Designing a helical binder for a mixed patch on a HEPN domain

Some protein surfaces offer a binder a clean greasy pocket. This one does not. On the target, a HEPN domain-containing protein, the site mixes a tyrosine, a histidine and a few leucines with several lysines and arginines, and a short polar loop runs along one edge. A binder has to bury enough nonpolar surface to hold on, yet still satisfy the polar and charged groups around it. The binder here is an 83-residue helical minibinder. Its edits are tried one at a time, each on the best design so far, called the parent sequence.

Both the structures and the outcomes below are computed: each verdict condenses how a structure prediction model sees the interface, and none comes from the bench. Whether any of these designs really binds is unknown.

Target sequence: MAKDYKACPELLDADLAKVMKKVSYAVERAKVLNSPHEGYAYIFASMEQLWKGVTDPAASSTKPLHDGLNLSGAAVRYVLDLTTLSHLPGEDDLQVALDAVEQEVRKATLKHKPMVSGFEAYGVIAEEVDELWELVRPDEGRTRMAQTEALQVAAMGVRYVLDVVGVD
Starting binder, the first parent sequence: SKEKEKEVVEDFLDKFEELVDKHLKDKDDKKKAKKAAKDLKKAGGLTVKQVGPVLYNAAYVAGNDDLLKGFFALAEEAEAALQ

The two are predicted to dock like this:
């Protein structure tokens, strides 16, 4: 199946809508977070589950999907529980967060080649998670900068699903 | 409309129970997953947005790949029916 989102924006529109809906289910299932250190720990644990799935030849066929959705869901939960989103009257906070993740995915898709493997995806995700830690560690985990990093973590989880796992 | 949503929700819940019967083998596993749908039917007056996450959790906990895939398809169908 061709996965050239740069060449076919309509395919990206359709696939991204499906993935974001699945992320919304993962967010609703995710634990409510009480502190940036707790939020970082949940994101980190989700990233480690993704790595375990990438390296385990016996993993179930749906584990990569679960891992990507859970990582993105944890990162969205971070944004919702620990940071302040600007939104218009009547807007739903979850939908505003999901729209922001979608914007980050579209930016990354225009800028970068598709992820080619779970190994590459893990490396890209780990870089973003490290950048979030650099804000959580000095007690800057509730700032707009930390919000941006968490949105970027969520976006990389979505890109993992789009580029590597497949959307169904 | 509220009447349209009620019909769509009832269909969604019925089809979820059918998926459970189709994909799960163990009697107790079936009972646990169906309980989510049955409780939502008893509550009544719910929207697709409200029932979807509860059914997602039931499919997720059941741990069956085909049930989860089927749930995503049913959820898309329910959303499409509301346009």
């Amino acid at each position: 199946m061709a996965k050239d989102y740069k060449a076919c924006p309509e395919l990206l529109d359709a696939d991204l809508a499906k993935v974001m809906k699945k992320v919304s289910y993962a967010v609703e299932r995710a634990k409510v977070l009480n502190s940036p250190h707790e939020g970082y720990a949940y994101i980190f644990a989700s990233m480690e589950q993704l790595w375990k799935g990438v390296t385990d030849p016996a993993a179930s066929s749906t584990k990569p999907l679960h891992d990507g959705l859970n990582l993105s869901g944890a990162a969205v939960r971070y944004v919702l529980d620990l940071t302040t989103l600007s939104h218009l009257p009547g807007e739903d906070d979850l939908q505003v967060a999901l729209d922001a993740v979608e914007q980050e995915v579209r930016k990354a898709t225009l800028k970068h080649k598709p992820m080619v493997s779970g190994f590459e995806a893990y490396g890209v995700i780990a870089e973003e998670v490290d950048e979030l830690w650099e804000l959580v560690r000095p007690d800057e985990g509730r700032t707009r900068m930390a919000q941006t990093e968490a949105l970027q973590v969520a976006a990389m989880g979505v890109r993992y699903v789009l580029d590597v796992v497949g959307v169904d | 409309s509220k009447e349209k949503e009620k019909e769509v929700v009832e269909d969604f819940l019925d089809k979820f129970e059918e998926l459970v019967d189709k994909h799960l083998k163990d009697k107790d596993d079936k009972k646990k997953a169906k309980k989510a749908a049955k409780d939502l039917k008893k509550a009544g007056g719910l929207t697709v947005k409200q029932v979807g996450p509860v059914l997602y959790n039931a499919a997720y906990v059941a741990g069956n790949d085909d049930l989860l895939k089927g749930f995503f398809a049913l959820a898309e169908e329910a959303e499409a029916a509301l346009q």

In the starting model, binder helices 3 and 4 cover the site. Pro53, Tyr56, Phe71, Phe72 and Ala75 gather around target Tyr25. Tyr60 and Leu68 lie against target His66, Asp65 hydrogen-bonds to target Ser61 and Thr62, and Glu79 pairs with target Lys21.

1. Q: Binder residue 53 is a proline on helix 3. What happens with the edit P53V?
A: With P53V, predicted affinity falls sharply, and the parent sequence stays. Pro53 rests against target Tyr25 and Glu28, whereas the valine variant has no reliably modelled interface to compare. Both side chains are nonpolar, so the contacts don't explain why the loss is so large.

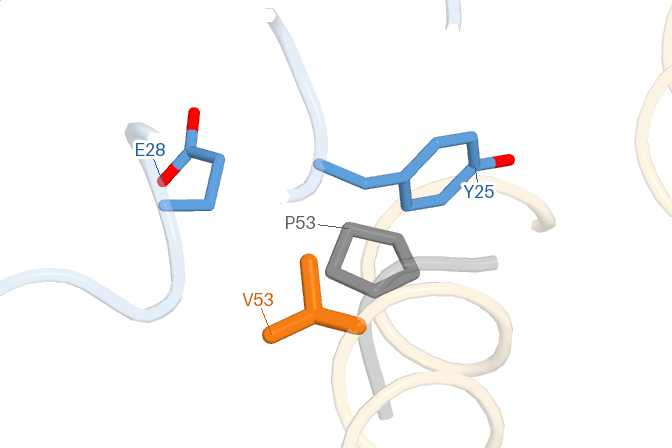
Close-up of P53V near target Tyr25 and Glu28, with the old side chain in gray, the new one in orange and the target's residues in blue. Here and below, any dashes link polar atoms that lie close in one sampled model; the text goes by what most predictions agree on, which may be fewer bonds.

2. Q: On helix 4, what does F72I do, trading an aromatic ring for a branched aliphatic chain?
A: F72I makes predicted binding much weaker, so Phe72 remains. That ring packs against target Lys22 and Tyr25. With isoleucine, the model settles on no dependable placement. A likely reason is the loss of the flat aromatic surface, since isoleucine is still greasy.

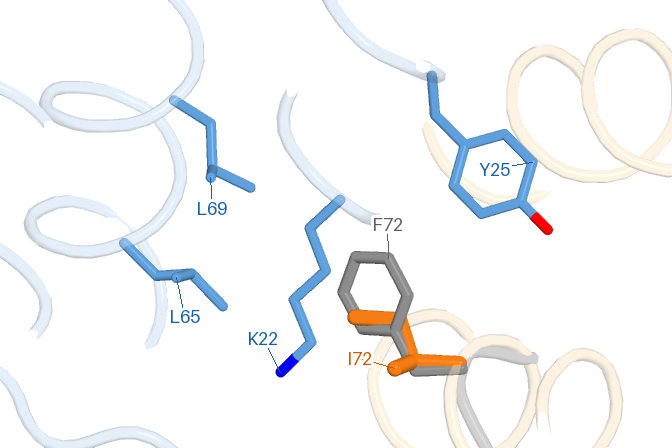
F72I laid onto the earlier design's pose, beside target Lys22, Tyr25, Leu65 and Leu69.

3. Q: Back on helix 3, how does Y60E fare, with an acid in place of a tyrosine?
A: Predicted affinity drops a long way with Y60E, and the edit is not kept. Tyr60 packs on target Arg29 and His66 and hydrogen-bonds to target Asn70. Glutamate could in principle attract Arg29, but the variant's interface is not predicted with confidence. Losing the aromatic ring probably costs more than the charge can return.

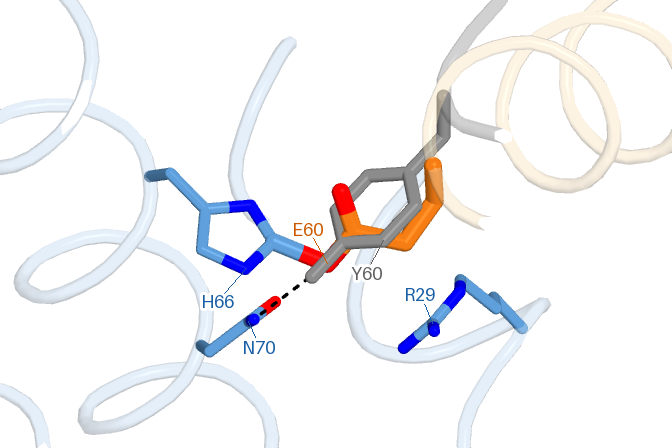
Close-up of Y60E with target Arg29, His66 and Asn70.

4. Q: What if the same position carries the opposite charge, as in Y60K?
A: Much weaker predicted binding is the result of Y60K, and the parent sequence is unchanged. The tyrosine's packing on target Arg29 and His66 and its hydrogen bond to Asn70 have no trustworthy replacement in the model. Lysine, like glutamate, lacks the ring, and its positive charge would also sit poorly near Arg29.

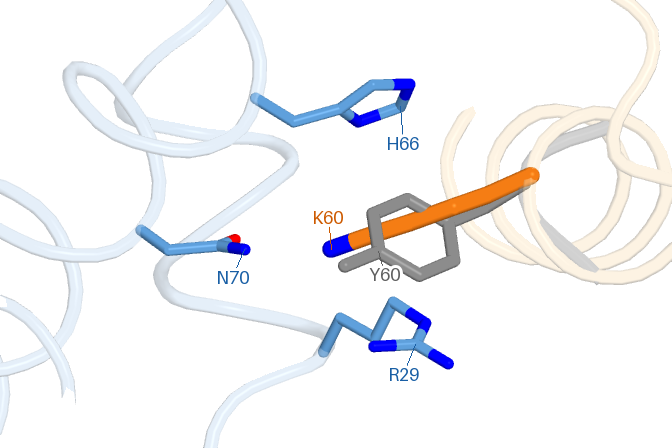
Y60K laid onto the earlier design's pose, near target Arg29, His66 and Asn70.

5. Q: Ala75 is a small residue on helix 4. What does A75E, a longer and charged side chain, do there?
A: A75E sends predicted affinity down steeply, so Ala75 stays. The alanine sits directly against target Tyr25, and the variant yields no well-defined interface. Although target Lys21 is nearby, glutamate is probably too large and too polar for a spot where a small nonpolar group meets a tyrosine.

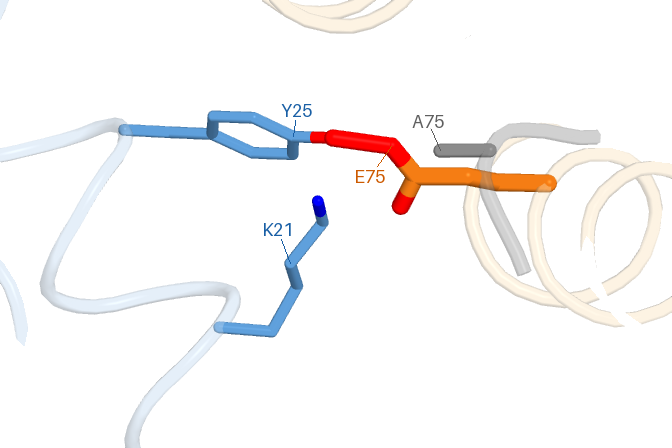
Close-up of A75E near target Lys21 and Tyr25.

6. Q: Gly52 has no side chain beyond a hydrogen. What does G52M bring at this place on helix 3?
A: Predicted binding is far weaker with G52M, which is dropped. Gly52 makes only slight contact with target Tyr25, and the methionine variant gives no pose the model trusts. Methionine is nonpolar, so its bulk is the more likely problem, though no new contacts are available to confirm that.

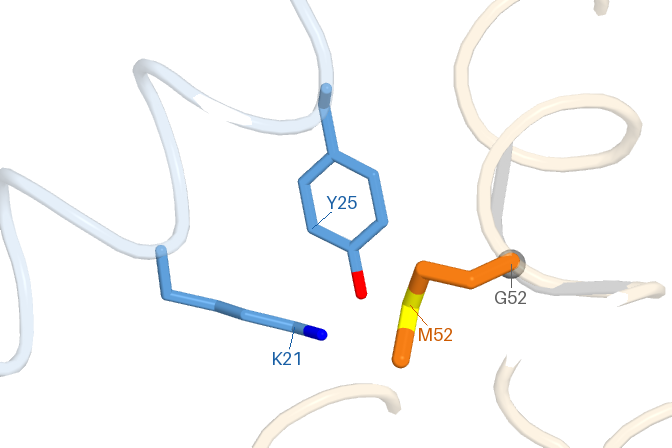
G52M laid onto the earlier design's pose, with target Lys21 and Tyr25.

7. Q: Position 72 comes up once more. How does F72D, a short acidic side chain, compare with the phenylalanine?
A: F72D loses heavily in predicted affinity, and Phe72 is retained. Its packing on target Lys22 and Tyr25 gives way to an interface the model cannot pin down. Aspartate might attract Lys22, but it offers no ring to lay against Tyr25, which fits the poor result for isoleucine too.

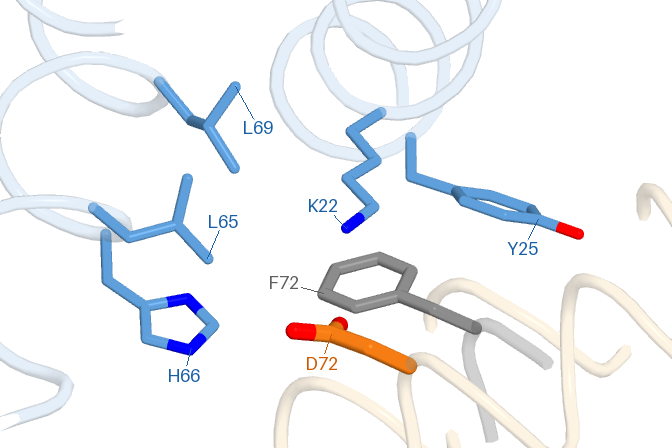
Close-up of F72D among target Lys22, Tyr25, Leu65, His66 and Leu69.

8. Q: And F72W, which puts a larger aromatic side chain at that position?
A: Predicted affinity rises with F72W, and Trp72 is carried forward in a new parent sequence. The tryptophan keeps the packing on target Lys22 and Tyr25, adds Leu69, and hydrogen-bonds to His66. Elsewhere, binder Tyr56 now packs on His66, and Asp65 gains hydrogen bonds to Ser60 and to the backbone of Ser61. The broader ring, with a polar group of its own, probably suits this mix of greasy and polar neighbors.

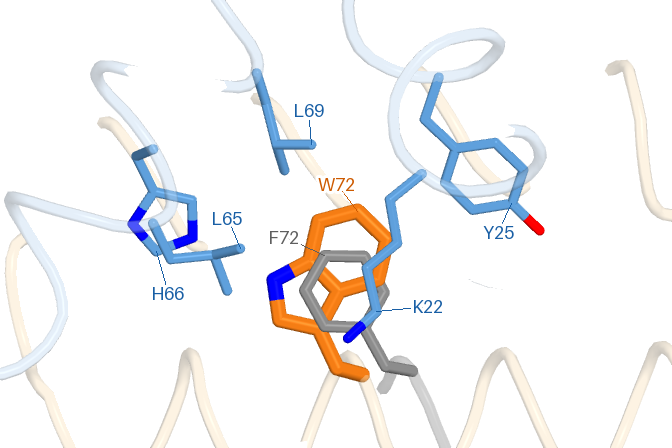
Close-up of F72W with target Lys22, Tyr25, Leu65, His66 and Leu69.

9. Q: Next door, what does F71Y change by adding a single hydroxyl group to a phenylalanine?
A: F71Y makes predicted binding much weaker, so Phe71 stays. Phe71 packs on target Tyr25, while the tyrosine variant is left without a confident interface. The added polarity may be unwelcome in a nonpolar contact, but the parent's contacts alone do not account for so big a fall.

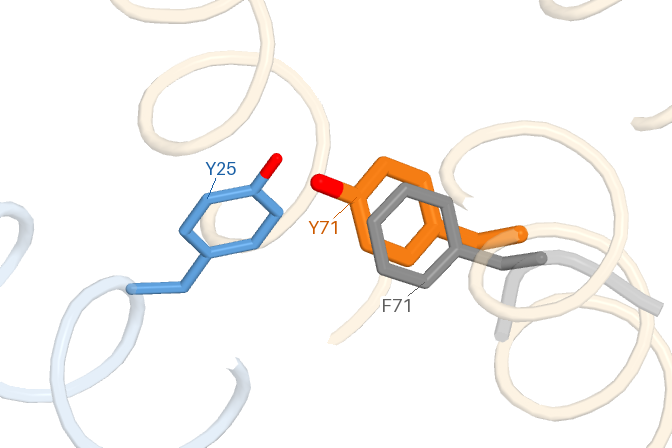
Close-up of F71Y beside target Tyr25.

10. Q: Asp65 faces the target's polar loop from helix 4. What does D65Y do?
A: There is a steep fall in predicted affinity with D65Y, and the parent sequence holds. Asp65 hydrogen-bonds to target Ser60, Ser61 and Thr62, and to the backbone of Ser61. Tyrosine instead packs on Ser60, Thr62, Lys63 and His66, with none of those hydrogen bonds. The variant also lacks Tyr56's packing on His66, Asn57's hydrogen bond to Arg29 and Glu76's salt bridge with Lys18. More packing seems a poor trade for a compact acid among hydroxyl groups.

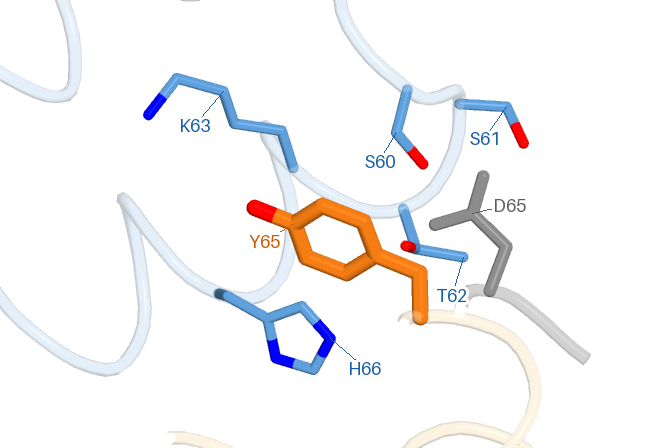
Close-up of D65Y along target Ser60, Ser61, Thr62, Lys63 and His66.

11. Q: Y60E returns, now in a parent sequence that carries Trp72. Does the new setting matter?
A: Predicted affinity falls with Y60E here too, though less severely than in the starting design, and Tyr60 is kept. This time the interface is resolved: the glutamate forms a salt bridge with target Arg29, hydrogen-bonds to His66 and Asn70, and still packs on His66. Missing are Asn57's packing on Arg29 and Glu76's salt bridge with Lys18. The new polar contacts apparently do not make up for the lost ring.

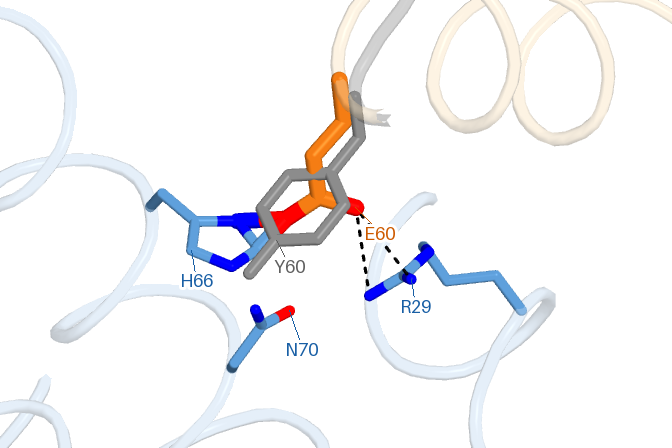
Close-up of Y60E in the Trp72 background, with target Arg29, His66 and Asn70.

12. Q: What about P53D, an acidic side chain at the proline position?
A: P53D gives far weaker predicted binding and is set aside. Pro53's contacts with target Tyr25 and Glu28 are replaced by nothing the model can place reliably. A negative charge near Glu28 should be unfavorable, but the uncharged valine failed here as well, so charge cannot be the whole story.

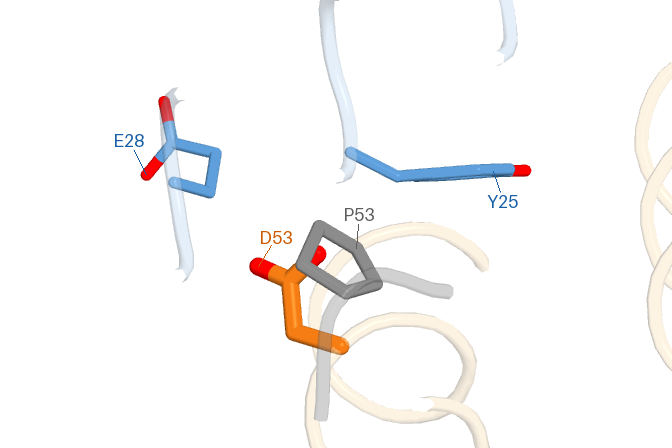
Close-up of P53D near target Tyr25 and Glu28.

13. Q: Can a neutral polar side chain serve at position 60, as in Y60Q?
A: Predicted binding is weaker with Y60Q, by a plain but not drastic margin, and the parent sequence stays. Glutamine packs on target Arg29 and His66 and hydrogen-bonds to both. Around it, Tyr56 swaps its packing on His66 for a hydrogen bond, while Asn57's packing on Arg29 and Leu68's packing on His66 disappear. As with glutamate, added hydrogen bonds seem not to repay the loss of an aromatic surface.

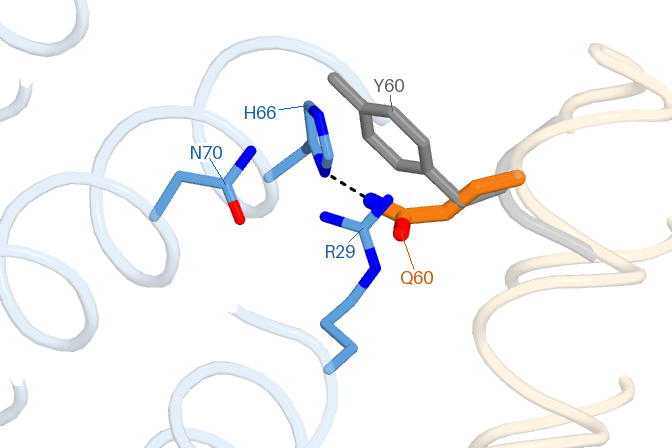
Close-up of Y60Q with target Arg29, His66 and Asn70.

14. Q: With tryptophan now at position 72, what does W72E do?
A: W72E cuts predicted affinity sharply, so Trp72 remains. The tryptophan's packing on target Lys22, Tyr25 and Leu69 and its hydrogen bond to His66 have no confident successor. A negative charge close to Lys22 evidently does not stand in for the large ring.

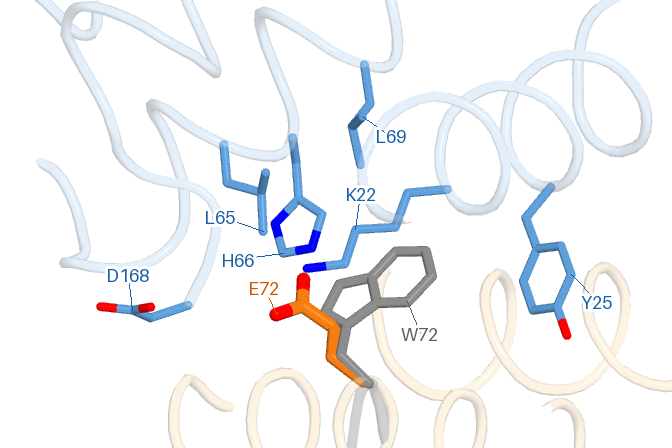
W72E laid onto the earlier design's pose, near target Lys22, Tyr25, Leu65, His66, Leu69 and Asp168.

15. Q: On helix 3, what follows from Y56F, which removes one hydroxyl group?
A: Predicted affinity climbs by a large margin with Y56F, and Phe56 joins Trp72 in the new parent sequence. The listed contacts are the same before and after: packing on target Tyr25, Ala26, Arg29 and His66. The tyrosine made no hydrogen bond to the target here, so removing a polar group without a partner may help. The contacts alone don't explain the size of the gain.

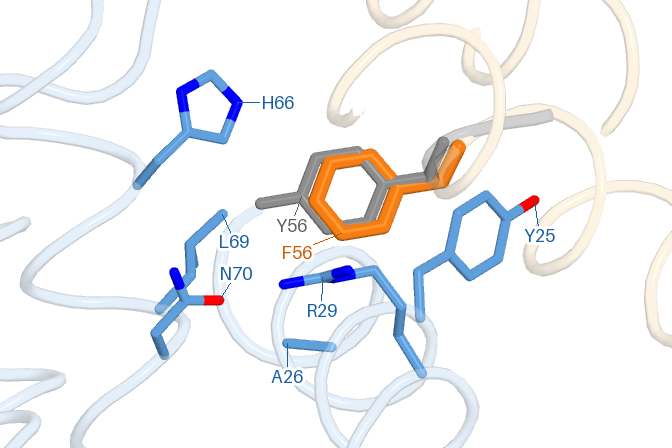
Close-up of Y56F with target Tyr25, Ala26, Arg29, His66, Leu69 and Asn70.

16. Q: What does W72S do, leaving only a small polar side chain at position 72?
A: Far weaker predicted binding follows from W72S, and the parent sequence is unchanged. Serine cannot supply the broad surface that meets target Lys22, Tyr25 and Leu69, and the model finds no dependable interface. Lost aromatic bulk is the likeliest reason.

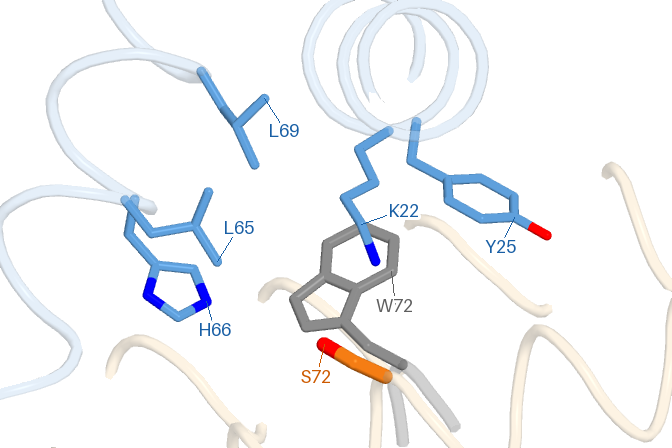
Close-up of W72S among target Lys22, Tyr25, Leu65, His66 and Leu69.

The overall best is therefore the starting design with F72W + Y56F, whose predicted affinity is far above the start.

Final binder: SKEKEKEVVEDFLDKFEELVDKHLKDKDDKKKAKKAAKDLKKAGGLTVKQVGPVLFNAAYVAGNDDLLKGFWALAEEAEAALQ

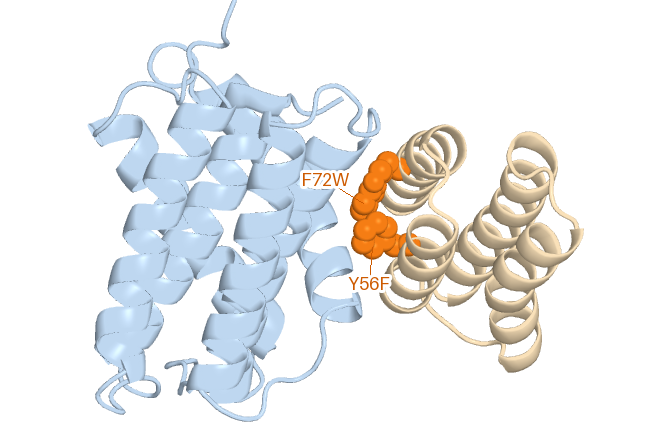
The whole final complex, with the target in pale blue, the binder in pale orange and the side chains that differ from the start as orange spheres.

What does this target want from a binder? The predictions favor an aromatic core around target Tyr25 and His66. Position 72 carries much of it and calls for a large ring: tryptophan is preferred to phenylalanine, while isoleucine, serine and both acids fare badly. Position 56 favors phenylalanine over tyrosine, and position 71 also favors phenylalanine over tyrosine, each on the evidence of a single edit. Position 60 is different, because there tyrosine is preferred to glutamate, lysine and glutamine, even when the replacement gains polar contacts with Arg29 and His66.

At the loop edge, the predictions favor a short acid at position 65, hydrogen-bonding to Ser60, Ser61 and Thr62, over a bulky ring. Close to Tyr25, they favor keeping positions 52 and 75 small, and keeping proline at 53, although the reason for that last preference remains unclear. Asn57, Leu68 and Glu79 also touch the target in the final model, but no edit tests them directly.

What to avoid, then, is charge in place of the central rings, bulk at the small positions, and the assumption that a new hydrogen bond or salt bridge will pay for lost aromatic packing.